# Shaping a minibinder against a Leptospira DUF4304 protein

An arginine on a loop, with two aspartates on the adjoining strand, marked one side of the binding site on this DUF4304 domain-containing protein from Leptospira. The site also took in strand phenylalanines, a loop lysine and flanking helices.

Target sequence: MQGNTFTQTFKTVEAKINPQITKLGFKLANIHTSETQNTMAVFASANYIENSKYYFLKCQKRFISLNIAPLRLDLSLDFGWGKKSYTIYELYELEGNFKFPKRKYNLYEAMYDEYQLQAEFERLLKVFIGCSNRFLANDKTLEHDLQEQRSRKSIISENEIIFKKAEKAFKNQLWGEVVSLLSDKKKYLNNLNQKRLQFAKKKMQKIK

Starting binder, 78 residues: MLSEEEAIYYLRFIRRQIFLYRFYQREDLSKEEKLADLKELLRLAEFLRKNVSDEEFFADFKQSAKEIRRLIKKLKNQ

Predicted complex (target, then binder):
Amino acid sequence: MQGNTFTQTFKTVEAKINPQITKLGFKLANIHTSETQNTMAVFASANYIENSKYYFLKCQKRFISLNIAPLRLDLSLDFGWGKKSYTIYELYELEGNFKFPKRKYNLYEAMYDEYQLQAEFERLLKVFIGCSNRFLANDKTLEHDLQEQRSRKSIISENEIIFKKAEKAFKNQLWGEVVSLLSDKKKYLNNLNQKRLQFAKKKMQKIK
Amino acid sequence: MLSEEEAIYYLRFIRRQIFLYRFYQREDLSKEEKLADLKELLRLAEFLRKNVSDEEFFADFKQSAKEIRRLIKKLKNQ
């Protein structure tokens, strides 16, 4: 095949996307590509770092990165501060008030087609711009909110077994067990489990 | 040996994949495709762990490998 490699396609598309990112106050710091099976990583990445007037400060700089990984079917935009990165999906979950535009192209094919790749990166960049007011304003509370969102998801995930046990107990009318399993988890209950807890508490009161 | 910037990139990539599998479900992949992808991601994390000299990156890649093994085990039991 005499067509473009995915790294050639990426570099061409990145150059077309570059003005949209530099307009946000970021400059391209590096483009990194790997096609070597030895690293088990086949990817291309463009890393943008905020323009800084005080190069000597130890402040972690904001970054934006564009990435593709054909063997992982990964096409992404990440952002963050220094070593701490967040996905566009996390930003959208926190800040989005619009419908996330649906992907138009096959990811593998897009990584070898300049038009399709550009369209998919522009889709992600549009979402980022629509969600990034706090990030672009360098609002220091944004990272805290992103970390709290991750913490909440982790706590919910750690309690999946308990929530399943509570559902089984509720269906078997074991009201004491429902109360025992859910009472100290109130902050993390979905609407159904909140209703189940309250119903079980009422049943416990009626029994005694 | 990985440079600091290469290590940062790989750690971001691996952590993103782990979070996608934990919280965002990768509905575009079958179970078999997910298992194959996770096994390849594990090999990458182990390779990267062996190719950093910085103790923090070593610990970070080691932890990532543990999280990937947990994801593989969970997926096999579905």

All structures and outcomes here were computed predictions, with no affinity measurements behind them. Each step altered the current lead, the best design up to that point. Substituted residues belong to the binder, and the partners they touched belong to the target.

## 1. Positions 10 and 24

Alanine went in place of Tyr10, which touched target Ala41 and Phe43, and tryptophan in place of Tyr24, which touched Tyr89. The variant scored level with the start and was set aside. Ala10 had no steady partner, while Trp24 added Tyr92, Phe100 and a hydrogen bond to Glu93. Loss and gain may have cancelled.

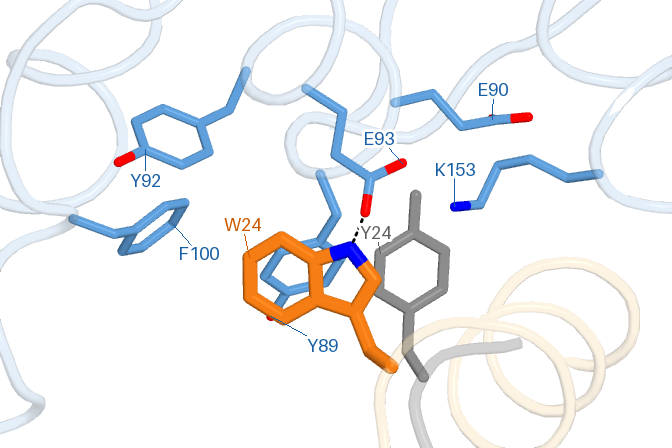
Tryptophan (new, orange) in place of Tyr24 (old, gray), with target Tyr89, Tyr92, Glu93 and Phe100 (blue). Only one of the repeated predictions is pictured each time, with dashes for its possible hydrogen bonds; the discussion ignores those that don't recur across predictions.

## 2. Positions 9, 12 and 22

This step put histidine in place of Tyr9 (against target Phe43, Ser45 and Asn67), histidine in place of Arg12 (against Phe63, Ser85 and the Gly82 backbone), and lysine in place of Arg22 (grazing Ser154 and Ser157). Predicted binding hardly changed, and the lead stayed. His9 hydrogen-bonded to Ser45 and His12 kept arginine's partners, which may explain the tolerance.

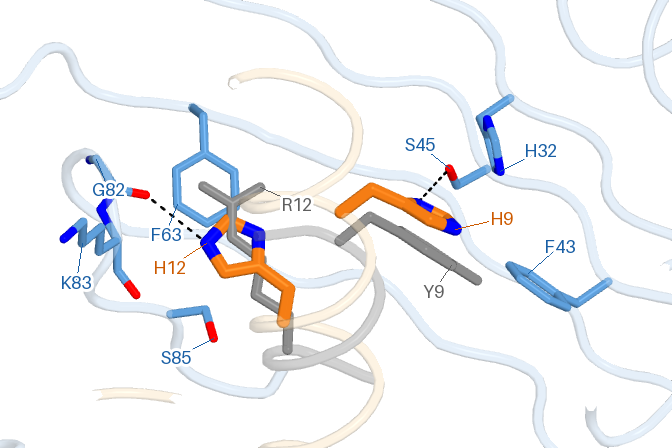
Histidines in place of Tyr9 and Arg12, with target Ser45, Phe63 and Gly82.

## 3. Positions 12 and 24

Next came tyrosine in place of Arg12, on target Phe63, and lysine in place of Tyr24, on Tyr89. By the model, binding was far less likely. No reliable placement emerged to show which substitution was responsible.

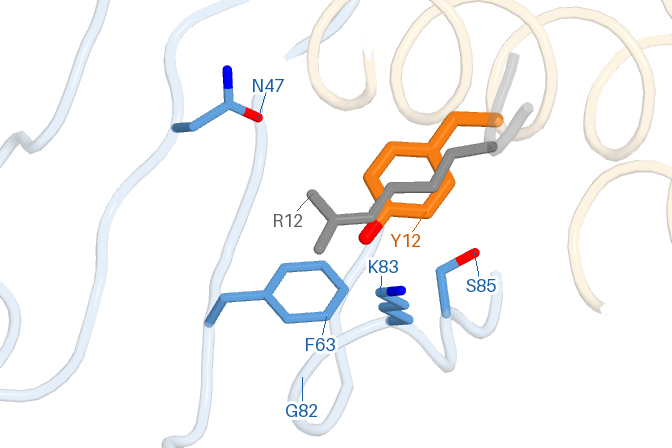
Tyrosine in place of Arg12, with target Phe63 and Ser85.

## 4. Positions 12 and 37

Phenylalanine went in place of Arg12, the partner of target Gly82, and tyrosine in place of Asp37, which formed a salt bridge with Arg72. The pair scored below the lead. Its geometry was uncertain, but losing either polar interaction could have mattered.

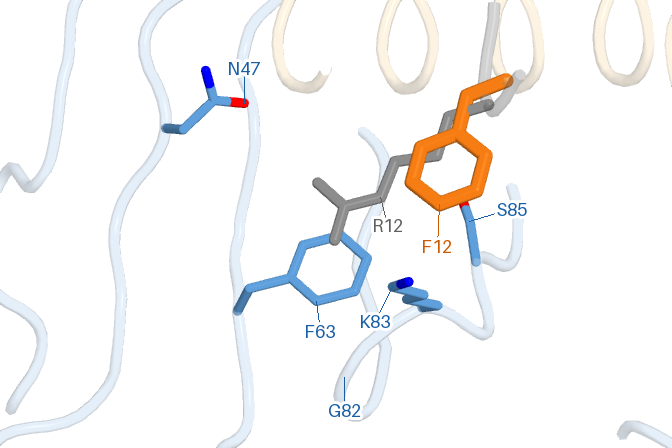
Phenylalanine in place of Arg12, with target Phe63 and Gly82.

## 5. Positions 4, 12 and 74

Glycine in place of Arg12, on target Phe63, came with arginines in place of Glu4, which grazed Lys83, and Lys74, which paired with Glu160. These were expected to reduce affinity. The binder could not be placed reliably; perhaps it missed a side chain at position 12.

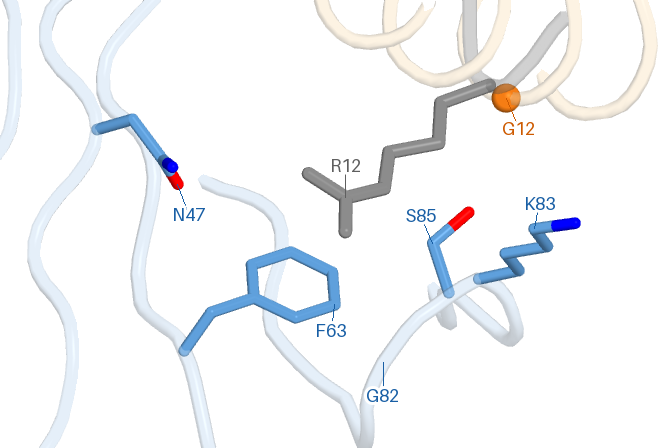
Glycine in place of Arg12, overlaid on the earlier pose, with target Phe63 and Gly82.

## 6. Positions 13, 16 and 57

The substitutions were aspartate in place of Phe13 (against target Arg72 and Asp74), asparagine in place of Arg16 (salt-bridged to Asp74 and Asp78), and tryptophan in place of Phe57 (against Lys83). Expected affinity was about the same, and none was kept. Asp13 paired with Arg72 but sat near the like-charged Asp74, Asn16 hydrogen-bonded to Asp78, Ser85 and Arg150, and Trp57 lost steady contact. New polar bonds may have offset the losses.

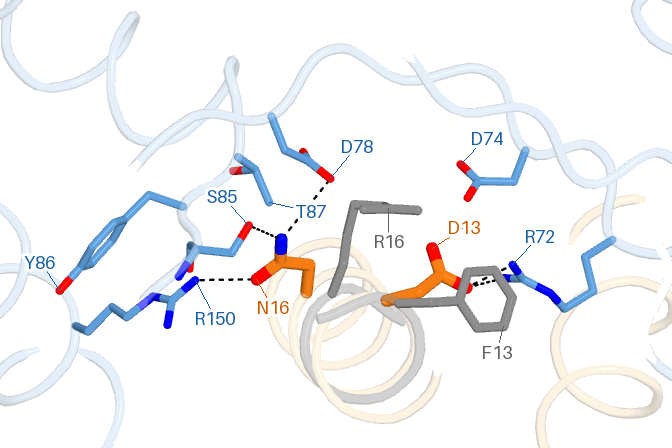
Aspartate in place of Phe13 and asparagine in place of Arg16, with target Arg72, Asp74 and Asp78.

## 7. Positions 8 and 74

Leucine went in place of Ile8, on target Lys83, and arginine in place of Lys74, paired with Glu160. This design scored above the start and became the current lead. Leu8 still touched Lys83, which gained a salt bridge from binder Asp60, while Arg74 exchanged Glu160 for packing against Ile161. These contacts did not clearly explain the gain.

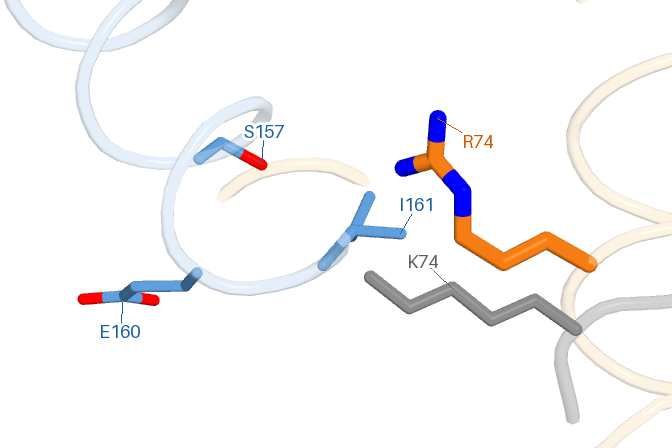
Arginine in place of Lys74, with target Glu160 and Ile161.

## 8. Positions 12 and 41

Phenylalanine in place of Arg12, on target Phe63 and Gly82, returned alongside valine in place of Leu41, on Arg72. A large reduction in affinity was expected. No dependable complex resulted; phenylalanine's inability to hydrogen-bond to Gly82 may have contributed.

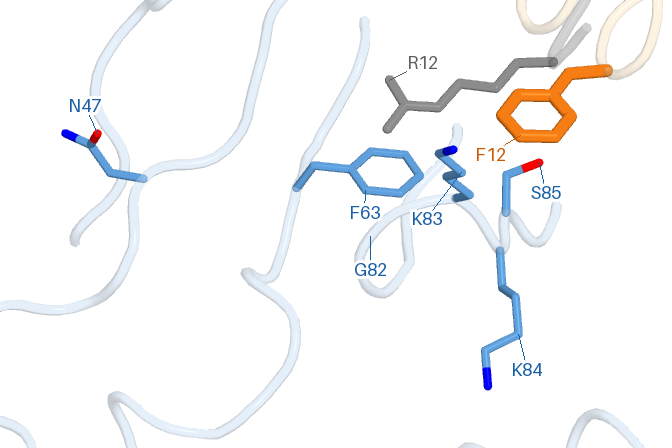
Phenylalanine in place of Arg12, with target Gly82 and Lys83.

## 9. Positions 9, 12 and 22

This step combined histidine in place of Tyr9 (on target Phe43 and Ser45), tyrosine in place of Arg12 (on Phe63, Ser85 and Gly82), and lysine in place of Arg22 (hydrogen-bonded to Ser154). The model judged binding more likely, and all three were carried forward.

His9 hydrogen-bonded to Asn30, Ser45 and Asn47. Tyr12 kept arginine's contacts, including the Gly82 bond, and added Asn47 and Lys83, while Lys22 only brushed Ser157. Polar rings plausibly suited this mixed polar and aromatic patch. Tyr12 had also appeared in step 3, so its companions evidently mattered.

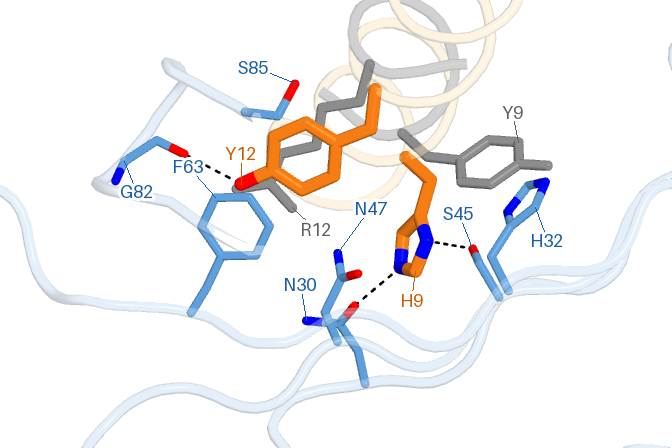
Histidine in place of Tyr9 and tyrosine in place of Arg12, with target Asn30, Ser45, Asn47 and Phe63.

## 10. Positions 5, 17 and 41

Asparagine went in place of Glu5 (on target Asn30), tryptophan in place of Gln17 (hydrogen-bonded to Arg72 and Asp74), and tyrosine in place of Leu41 (on Arg72). The result scored far below the lead. Asn5 lost contact, and although Trp17 held Asp74 and Tyr41 held Arg72, the binder sat differently, possibly crowded by the larger rings.

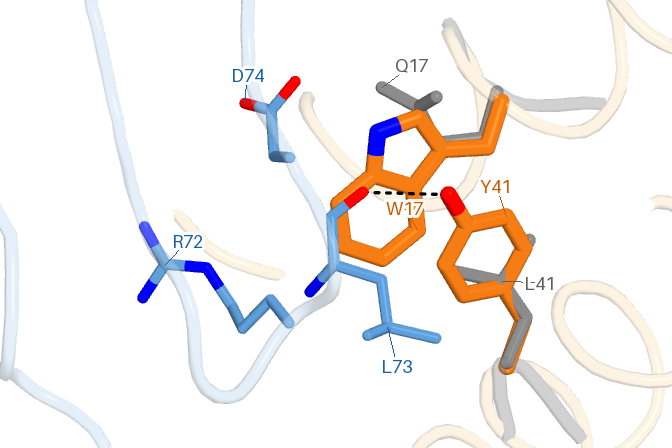
Tryptophan in place of Gln17 and tyrosine in place of Leu41, old binder overlaid on the new pose, with target Arg72 and Asp74.

## 11. Positions 5, 8 and 9

Glutamine in place of Glu5 (on target Asn30) and histidine in place of Leu8 (on Lys83) accompanied isoleucine in place of His9 (bonded to Asn30, Ser45 and Asn47). Modelled binding became much less likely. The binder shifted, Gln5 and His8 lacked steady partners, and Ile9 touched only Phe43. Losing histidine's hydrogen bonds was a plausible cause.

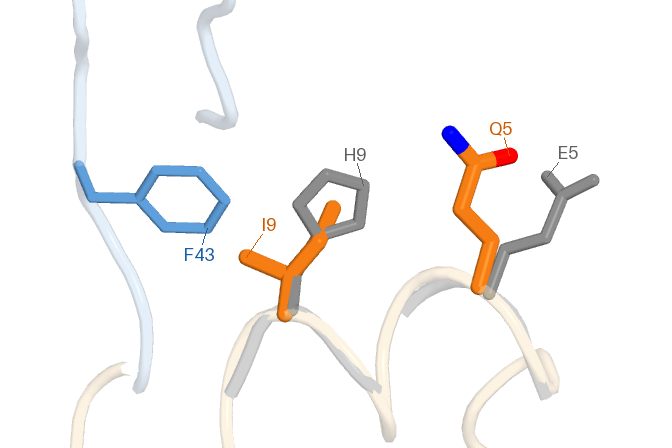
Isoleucine in place of His9 and glutamine in place of Glu5, old binder overlaid on the new pose, with target Phe43.

## 12. Positions 11 and 13

Alanine went in place of Leu11, on target Lys83, and leucine in place of Phe13, on Ala41, Phe43 and Arg72. Together they were expected to reduce affinity sharply. Ala11 lost contact, Leu13 merely grazed Ala69, and the shifted binder lost its His9 bond to Asn30. The smaller side chains probably supported the helix less well.

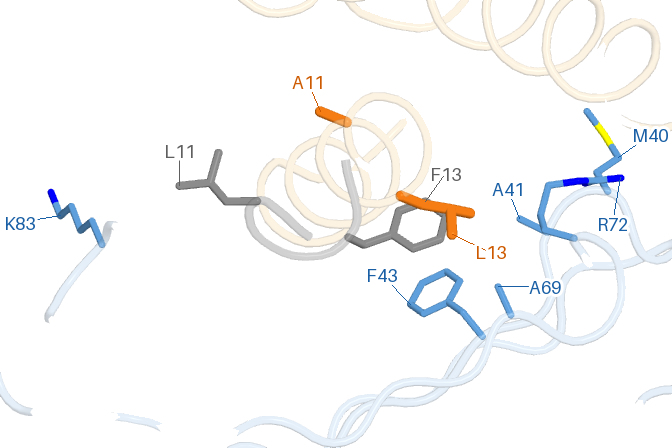
Alanine in place of Leu11 and leucine in place of Phe13, with target Phe43, Ala69 and Lys83.

## 13. Positions 8, 19 and 41

Glutamines in place of Leu8 (on target Lys83) and Leu41 (on Arg72) joined arginine in place of Phe19 (on Thr87 and Glu90). The variant scored far below the lead. Its placement was unresolved, perhaps because three hydrophobic side chains had turned polar.

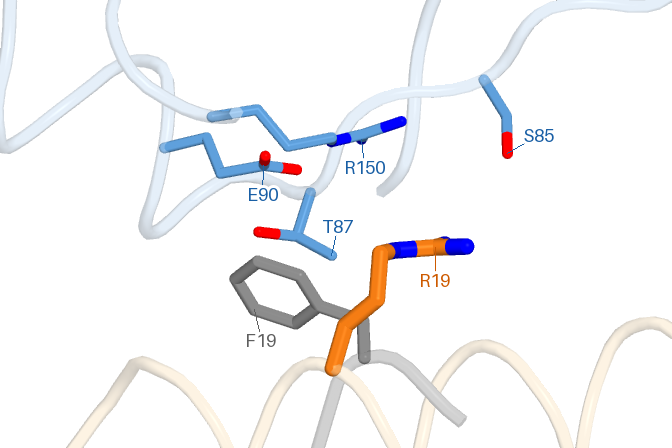
Arginine in place of Phe19, with target Thr87, Glu90 and Arg150.

## 14. Positions 13 and 19

Leucine in place of Phe13, on target Ala41, Phe43 and Arg72, was paired with tyrosine in place of Phe19, on Thr87 and Glu90. Binding was far less likely, by the model. Tyr19 hydrogen-bonded to Glu90, but Leu13 only skimmed Met40. The binder shifted, as in step 12, casting suspicion on the shared leucine.

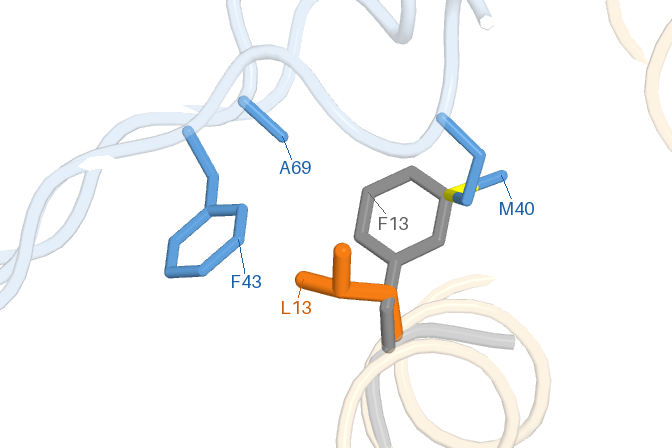
Leucine in place of Phe13, old binder overlaid on the new pose, with target Met40, Phe43 and Ala69.

## 15. Positions 5 and 23

Arginine went in place of Glu5, on target Asn30, and isoleucine in place of Phe23, on helical Lys153, Ser154 and Ser157. This scored below the lead. Arg5 retained Asn30, whereas Ile23 lost Ser157, so shorter reach or the reversed charge may have been responsible.

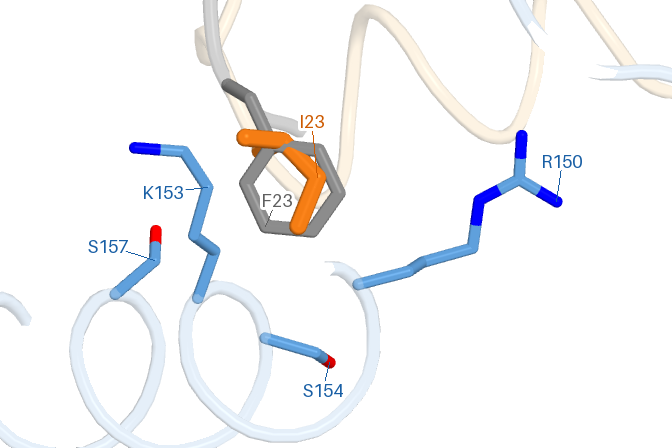
Isoleucine in place of Phe23, with target Lys153, Ser154 and Ser157.

## 16. Positions 9, 11 and 54

This step tried tyrosine in place of His9 (bonded to target Asn30, Ser45 and Asn47), tryptophan in place of Leu11 (on Lys83), and glutamine in place of Asp54 (grazing Lys83). Expected affinity fell steeply, with no trustworthy pose. Added bulk may have interfered, although earlier leads had accommodated Tyr9.

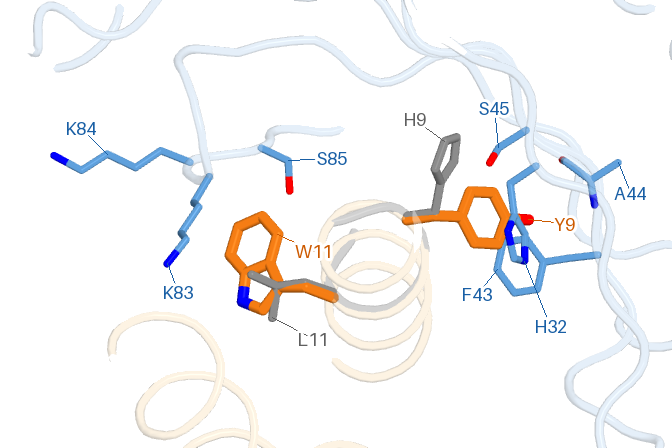
Tyrosine in place of His9 and tryptophan in place of Leu11, overlaid on the earlier pose, with target Ser45 and Lys83.

## 17. Positions 19, 29 and 37

Tyrosine went in place of Phe19 (on target Thr87 and Glu90), phenylalanine in place of Leu29 (in a loop, without steady contact), and asparagine in place of Asp37 (on Met40, salt-bridged to Arg72). The set was expected to enhance affinity and became the current lead.

Tyr19 added Arg150, Phe29 lay against Arg72 and Leu73, and the Asn37 backbone hydrogen-bonded to Arg72, whose salt bridge passed to binder Glu40. Fuller coverage of this target loop may have helped, though no substitution was tested alone.

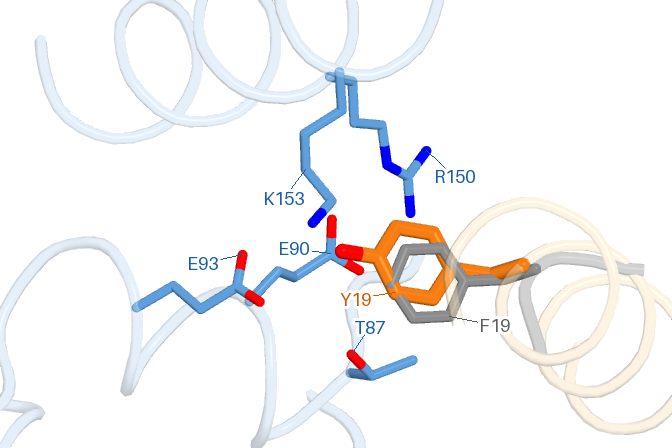
Tyrosine in place of Phe19, with target Thr87, Glu90 and Arg150.

## 18. Positions 16, 28 and 41

Glutamine in place of Arg16 (salt-bridged to target Asp74 and Asp78) came with tyrosine in place of Asp28 (on Leu73) and glutamate in place of Leu41 (on Arg72). The design scored far below the lead and could not be positioned reliably. Lost salt bridges or leucine packing might explain this, although step 6 had tolerated losing Arg16.

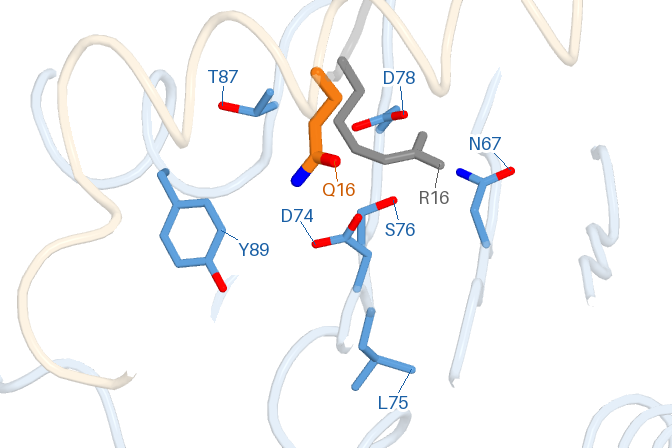
Glutamine in place of Arg16, with target Asp74, Ser76 and Asp78.

## What the predictions favored

The best design came from step 17 and scored far above the start, carrying the substitutions of steps 7, 9 and 17.

Final sequence: MLSEEEALHYLYFIRRQIYLYKFYQREDFSKEEKLANLKELLRLAEFLRKNVSDEEFFADFKQSAKEIRRLIKRLKNQ

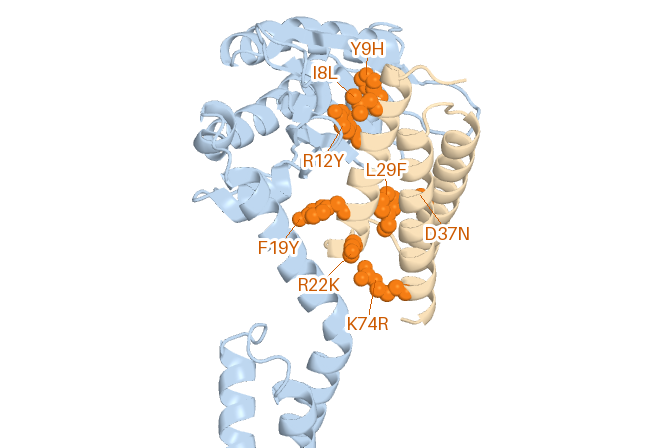
The final complex, with the target pale blue, the binder pale orange and changed side chains as orange spheres.

The binder's first helix carried most of the interface. The predictions favored hydrogen-bonding rings at positions 9 and 12, histidine toward target Asn30, Ser45 and Asn47 and tyrosine toward Phe63 and Gly82. They retained phenylalanine at 13 against Phe43, arginine at 16 against Asp74 and Asp78, and aromatics at 19 and 23 beside the target helices. Leucines at 8 and 11 lined target Lys83, while binder Phe29, Glu40 and Leu41 offered Arg72 both packing and opposite charge.

The predictions argued against leucine at 13, side chains unable to hydrogen-bond at 9 or 12, and replacing Leu41 with valine, tyrosine, glutamine or glutamate. Each warning remains an inference, because every substitution came with others.